Editing a Minibinder Against a Mut7-C RNAse Domain Protein

The target was the Mut7-C RNAse domain-containing protein from Desulfococcus.

Target sequence: MITTICFAVDSSLGKLCKWLRILGFDTILEDDFSASRRTALAKEGRCLLTRITALKNSPHDGRLIFIRANDPFEQLGQVITETGISIADVDLFSRCIRCNRTLSGVDRALVLNRVPDYIAETVDNFHQCAECGRIYWHGSHGNRMRRRVAQLFGLSDDNPSRQRMGDAEPG

Starting binder: QLPASEYSYRALIKLMLARMKKLAEKQGDEDFIQAIENFEDELELLDMAGDFEGLNKALRRIAEWFEKKRQ

Predicted starting complex, target first:
Amino acid sequence: MITTICFAVDSSLGKLCKWLRILGFDTILEDDFSASRRTALAKEGRCLLTRITALKNSPHDGRLIFIRANDPFEQLGQVITETGISIADVDLFSRCIRCNRTLSGVDRALVLNRVPDYIAETVDNFHQCAECGRIYWHGSHGNRMRRRVAQLFGLSDDNPSRQRMGDAEPG
Amino acid sequence: QLPASEYSYRALIKLMLARMKKLAEKQGDEDFIQAIENFEDELELLDMAGDFEGLNKALRRIAEWFEKKRQ
Repeated sequence: MITTICFAVDSSLGKLCKWLRILGFDTILEDDFSASRRTALAKEGRCLLTRITALKNSPHDGRLIFIRANDPFEQLGQVITETGISIADVDLFSRCIRCNRTLSGVDRALVLNRVPDYIAETVDNFHQCAECGRIYWHGSHGNRMRRRVAQLFGLSDDNPSRQRMGDAEPG
Repeated sequence: QLPASEYSYRALIKLMLARMKKLAEKQGDEDFIQAIENFEDELELLDMAGDFEGLNKALRRIAEWFEKKRQ
């Protein structure tokens, strides 16, 4: 089992939530950050991420991180640093950014009318969220995303194909 | 950052996608709704990746796709 850390983020952190899901982490976007709800989320083992100032000094046994920056990519950097996430924990593009469910491969023939013709004709690999039905694919922009993520971990992108991220994802 | 003219074109394409999605919802065309939502997700992922060349290419392809559907 490689799943390591799960998150719950307050409603002001929607872009951070999408980033964490892109990195493959189970992340709940939570509207209700009441004390009882936070206790339940902590019992699930979730690291809580918040910009709610009143919660900075929360007496939690679980992890609660007060998010300082406004930029979502800087917010992600703070989370990685404070939680000790390593590149080995990352499973890029494995989760639906809308539903938080793990994605599954889907045959091109099944998506013909649901993606642009150009994409259906030029992209080999499609993934689908079983819950919401959304179709995902990654071309050259996926490589740029991989480079951006590598920079978060201080890795060179001169030889990115040999980094664990690309080789650690079984089919 | 993107130049102001590219922000305007990006905003126009996003508005067109939103309008077409509402029309498709009114007509119950689920395959068309899913196509539009996949475009929206692609644009968001390109923006998050900082892939401005890819973003511009995607915007042009979306515009071409609309021209074909306009009939």

All structures and changes in binding described here were predicted by computation, not measured.

The first candidate changed Ala35 to Gly, Asn38 to Gln and Glu44 to Ala, all in the binder's second helix. It came out behind the starting design, the initial baseline, in the prediction. Asn38 had hydrogen-bonded to the backbone of target Arg114, and Glu44 had formed a salt bridge with target Lys18. Alanine cannot keep that bridge and glycine tends to destabilize helices, but without a reliable pose the cause remained open.

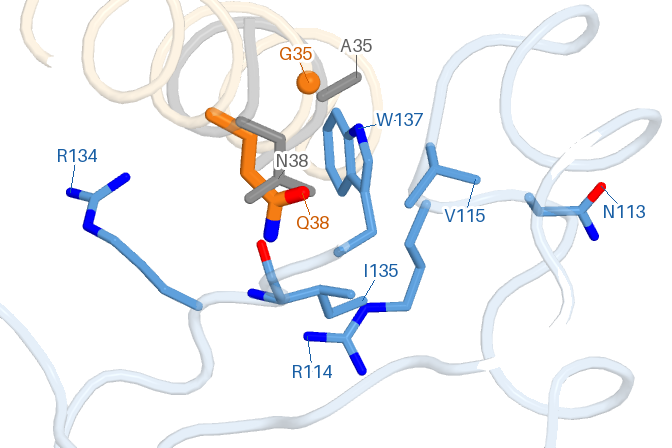
Asn38 to Gln and Ala35 to Gly near target Arg114 and Trp137, with old side chains gray, new ones orange and target residues blue. Each close-up shows one of several predicted models, with close polar atoms joined by dashes; the description keeps to bonds found in a majority of the models.

Changing Gln34 to Glu, Glu44 to Trp and Leu45 to His also put the binder behind in the prediction. Its placement became uncertain. Leu45 had rested against target Ile22 and Ile97, a greasy surface that may suit histidine poorly, and tryptophan could not replace the charge pairing with Lys18.

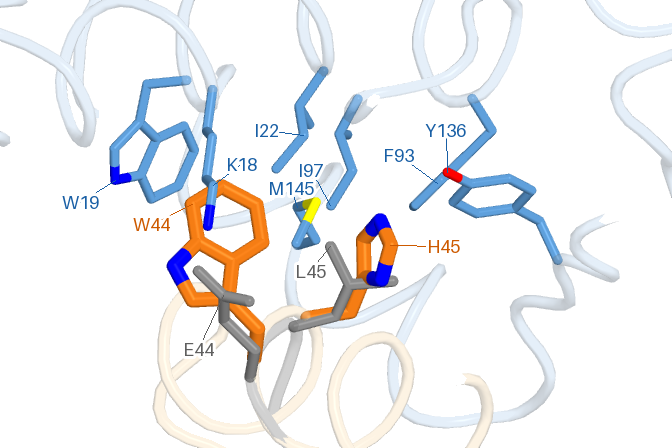
Leu45 to His and Glu44 to Trp beside target Lys18, Ile22 and Ile97.

A candidate with Asn38 to Trp, Met48 to Ile and Asp51 to Asn came out behind in the prediction. No dependable pose emerged. Met48 had lain across target Lys18, Trp19 and Ile22, while Asp51, in the loop after the second helix, had paired with target Arg144. Added bulk, altered shape or lost charge could each have contributed.

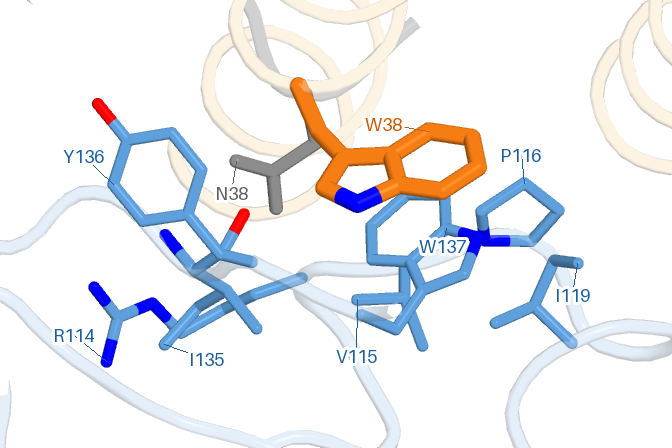
Asn38 to Trp, overlaid on the baseline pose, near target Arg114, Ile135 and Trp137.

With Ala35 to Glu, Glu37 to Pro and Met48 to Lys, the prediction placed the candidate behind. The model could not settle on a complex. Proline probably disturbed the second helix, and lysine brought positive charge to a position facing target Trp19 and Ile22.

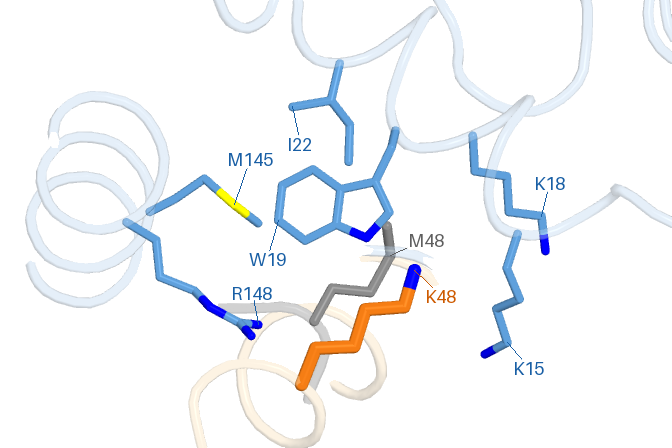
Met48 to Lys, overlaid on the baseline pose, near target Lys18, Trp19 and Ile22.

The single edit Asn38 to Ser came out far ahead in the prediction and became the baseline. Asparagine had bonded to the backbone of target Arg114; serine bonded instead to that of Ile135 and touched both Ile135 and Trp137. Binder Gln34 gained a backbone partner in target Gly133, and Ala35 met target Val115. The shorter side chain seemingly let the helix sit more snugly against the target's strand.

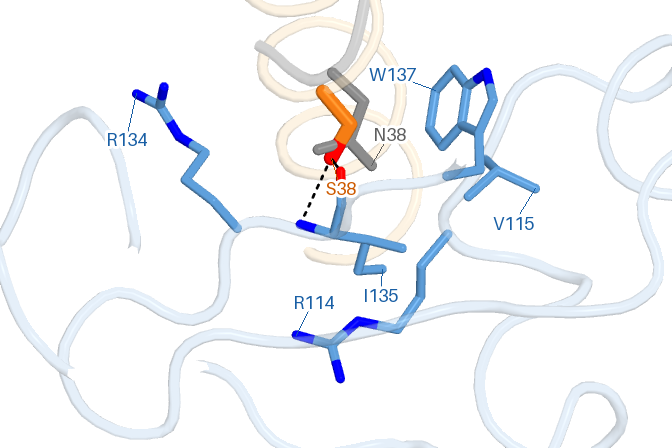
Asn38 to Ser beside target Arg114, Ile135 and Trp137.

Asp31 to Leu together with Met48 to Lys fell far behind in the prediction. Position 31, in the second helix, lost its salt bridge to target Arg114. Lys48 left the Trp19 and Ile22 patch for target Phe73, and the binder shifted, breaking the backbone hydrogen bond between its Ala35 and Arg114. Either edit might have prompted the move.

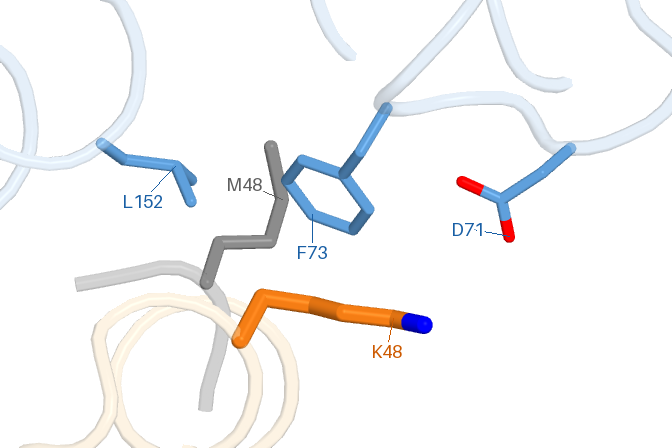
Met48 to Lys, with the old binder overlaid on the new pose, near target Asp71, Phe73 and Leu152.

The next candidate, Asp51 to Tyr with Ala58 to Phe, came out far behind in the prediction. Asp51 had held target Ser140 by a hydrogen bond and Arg144 by a salt bridge, whereas Ala58, in the third helix, only grazed target Tyr118. No trustworthy pose was found, plausibly because a large neutral ring replaced a small acid.

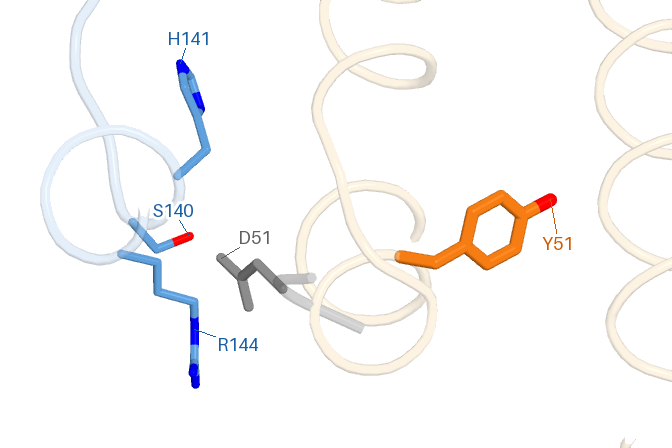
Asp51 to Tyr, overlaid on the baseline pose, near target Ser140, His141 and Arg144.

Pairing Ala35 to Gly with Ala49 to Ile left the binder far behind in the prediction. Ala35 had contacted target Arg114 and Val115, but glycine merely brushed Arg114 and lost the backbone hydrogen bond. Position 49, ending the second helix, kept target Met145 but exchanged His141 for Arg148. Both alanines may have suited close fits.

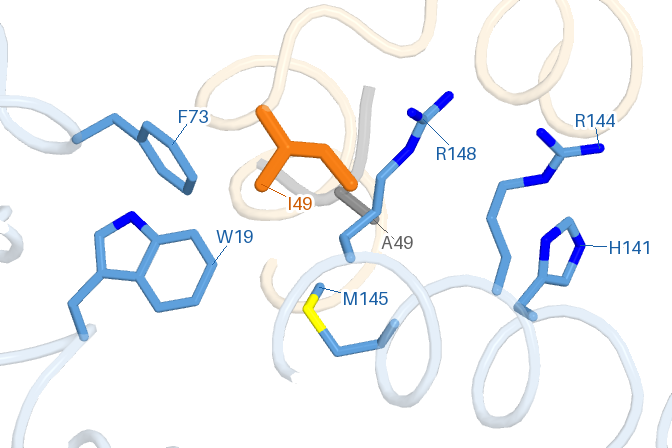
Ala49 to Ile among target His141, Met145 and Arg148.

Asp41 to Ser, alone, came out far behind in the prediction. From the middle of the second helix, aspartate had bridged to target Arg98 and Arg134 and touched Tyr136. With serine the pose was unresolved, suggesting that it offered too little in exchange for those salt bridges.

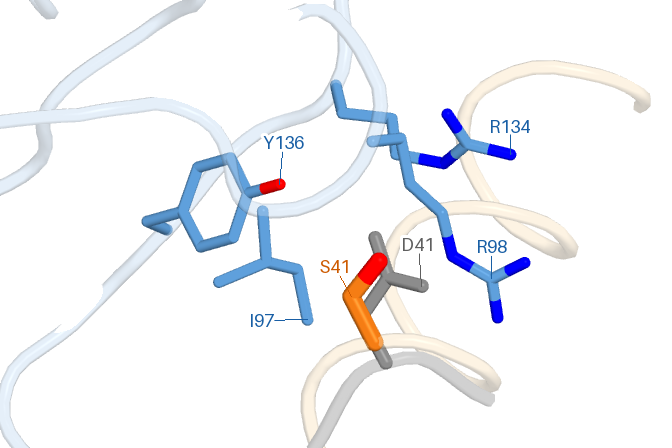
Asp41 to Ser near target Arg98, Arg134 and Tyr136.

The prediction also put Met48 to Ser far behind. Methionine had covered target Trp19, Ile22 and part of Lys18, a surface too broad for serine, and the model no longer placed the binder reliably. This lone edit pointed to a need for nonpolar bulk there.

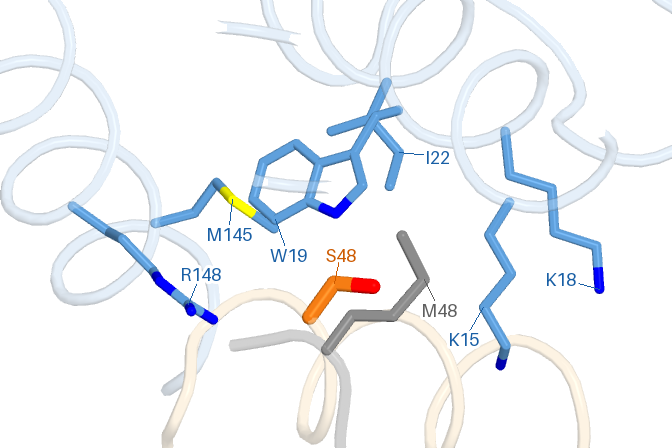
Met48 to Ser near target Lys18, Trp19 and Ile22.

Asp41 to Pro combined with Ile62 to Val came out behind in the prediction. Proline kept contact with target Tyr136 but lost both salt bridges, although binder Glu40 picked up Arg134. In the third helix, the shorter valine no longer reached target Pro116. Either loss, or strain from a mid-helix proline, could explain the result.

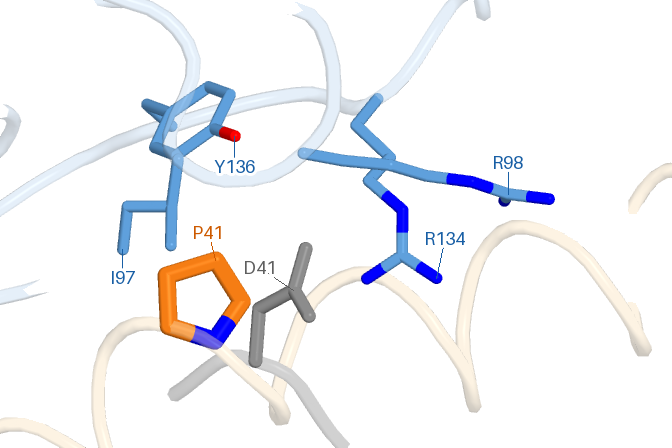
Asp41 to Pro near target Arg98, Arg134 and Tyr136.

A candidate carrying Asp41 to Thr, Glu42 to Gln and Gly50 to Leu came out ahead in the prediction, and all three edits entered the baseline. Threonine gave up the salt bridges but hydrogen-bonded to target Arg134 and nestled against Ile97 and Tyr136, perhaps helped by the methyl group that serine lacks. Gln42 stayed against target Trp137 and added a hydrogen bond to His141. In the loop, Leu50 leaned on target Arg148, which glycine had scarcely reached. The credit could not be divided, but an acid at 41 was evidently dispensable in this combination.

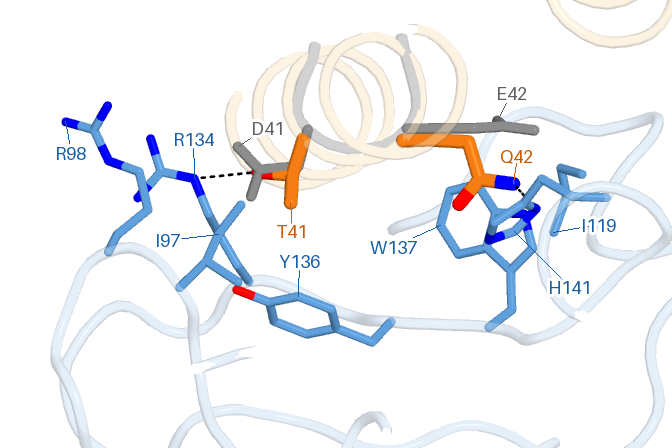
Asp41 to Thr and Glu42 to Gln among target Ile97, Arg134, Tyr136, Trp137 and His141.

Asp47 to Tyr, Ala58 to Pro and Ile62 to Val together came out behind in the prediction. Position 47 made no lasting target contact with either side chain. Valine again lost target Pro116, and proline may have distorted the third helix. Binder Ala35 also lost its backbone bond to target Arg114.

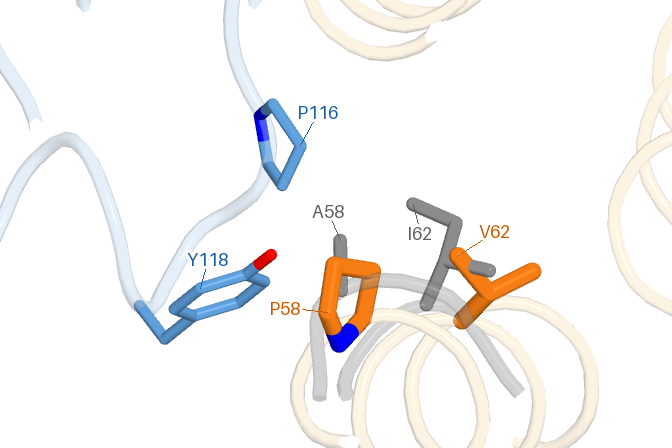
Ile62 to Val and Ala58 to Pro near target Pro116 and Tyr118.

Met48 to Phe came out about level in the prediction, so methionine stayed. The ring preserved the contacts with target Lys18, Trp19 and Ile22 and the backbone hydrogen bond to Arg148, though it missed Lys15. The patch apparently accepted either large hydrophobic side chain.

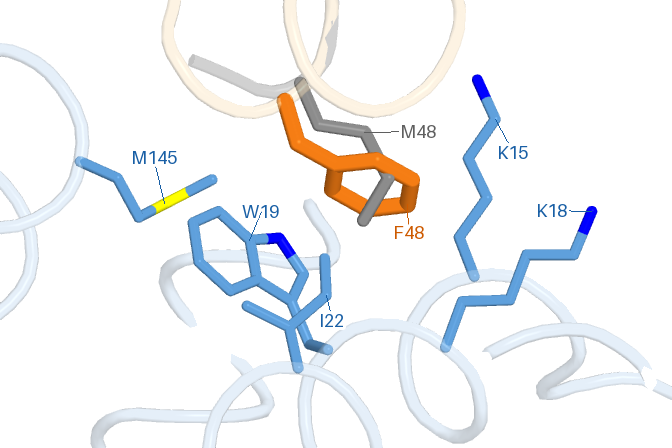
Met48 to Phe against target Lys18, Trp19 and Ile22.

Glu37 to Asn with Leu43 to Phe moved ahead in the prediction and became the baseline. Glu37 had only skimmed target Arg134, whereas Asn37 lay against it and hydrogen-bonded to it through the binder's backbone. Position 43, also in the second helix, had no regular target contact before or after. The new bond offered the visible explanation, though Phe43 may have helped the fold.

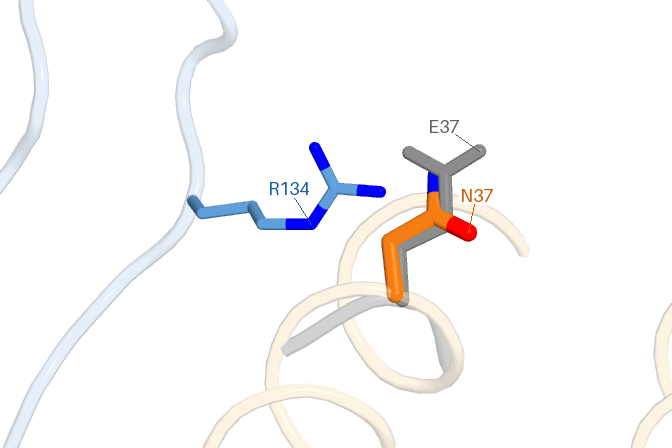
Glu37 to Asn beside target Arg134.

The candidate with Leu23 to Tyr, Gln42 to Ser and Leu46 to Lys came out far behind in the prediction. It yielded no credible pose. In the baseline, Gln42 now bonded to the backbone of target Trp137, Leu46 touched target His141, and Leu23 sat in the first helix, off the interface. Serine may have been too short, or lysine unwelcome on this basic surface.

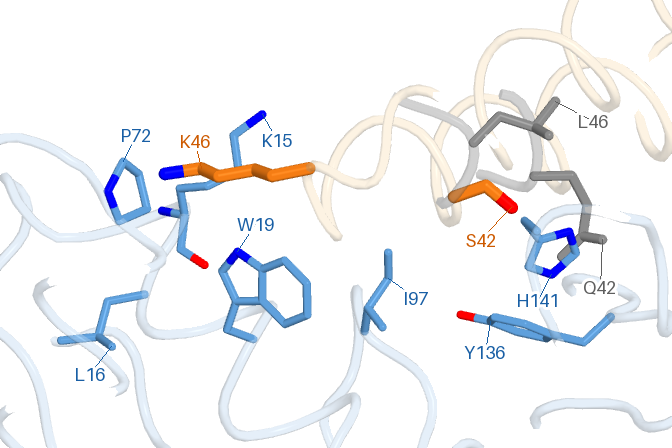
Leu46 to Lys and Gln42 to Ser, overlaid on the baseline pose, near target Trp19, Tyr136 and His141.

Tyr9 to Val, Leu46 to Ala and Ala58 to Phe put the binder behind in the prediction. Position 9, in the first helix, remained off the interface. Ala46 still touched target His141, while Phe58 lost the faint contact with target Tyr118. Binder Ala35 and Ser38 also lost contacts, hinting that the second helix had been unsettled indirectly.

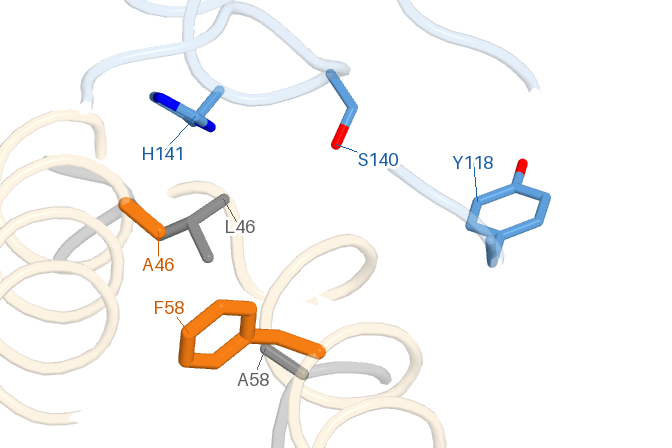
Leu46 to Ala and Ala58 to Phe near target His141 and Tyr118.

Ala35 to Thr with Leu46 to Ala came out behind in the prediction. Threonine bonded to the backbone of target Arg114 through its side chain, replacing the backbone-to-backbone bond, and additionally reached Pro116. Ala46 retained target His141. These contacts did not readily explain the decline.

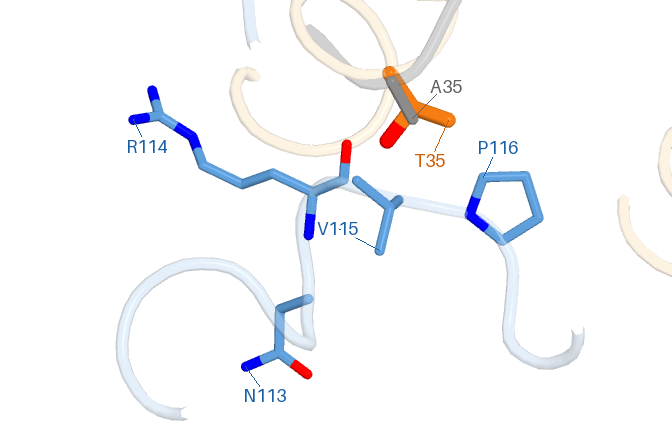
Ala35 to Thr beside target Arg114, Val115 and Pro116.

The best design carried Glu37 to Asn, Asn38 to Ser, Asp41 to Thr, Glu42 to Gln, Leu43 to Phe and Gly50 to Leu. It came out far ahead of the start in the prediction, with a confidently modelled interface.

Final binder: QLPASEYSYRALIKLMLARMKKLAEKQGDEDFIQAINSFETQFELLDMALDFEGLNKALRRIAEWFEKKRQ

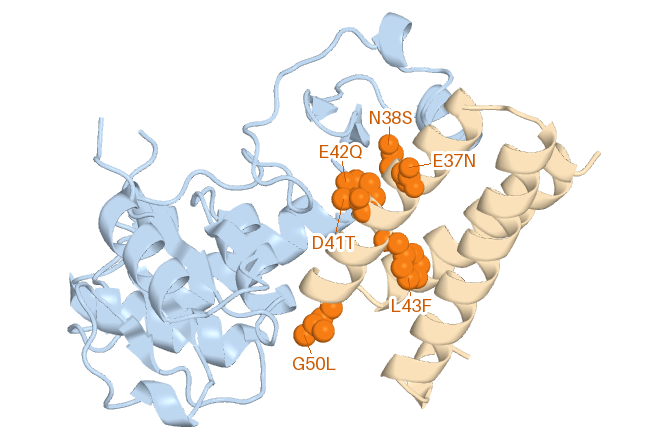
The final complex, with the target pale blue, the binder pale orange and side chains that differ from the start as orange spheres.

The predictions favored a binder whose second helix lay closely along the target, with alanine at 35 against Arg114 and Val115 and serine at 38 bonding to the Ile135 backbone. They favored Asn37, Thr41 and Gln42 along target Arg134 to Trp137, and Leu50 against Arg148, although these were only tested alongside other edits. Target Trp19 and Ile22 called for a large hydrophobic residue at binder position 48, either methionine or phenylalanine.

The favored design also kept leucines at 45 and 46, a small Ala49, Ile62 against target Pro116, and acids at 44 and 51 facing target Lys18 and Arg144, none of them tested singly. The clearest things to avoid were serine at 41 or 48. On weaker evidence from combined edits, the predictions also disfavored lysine at 48, larger side chains at 38, replacements for Ala35, and proline within the helices.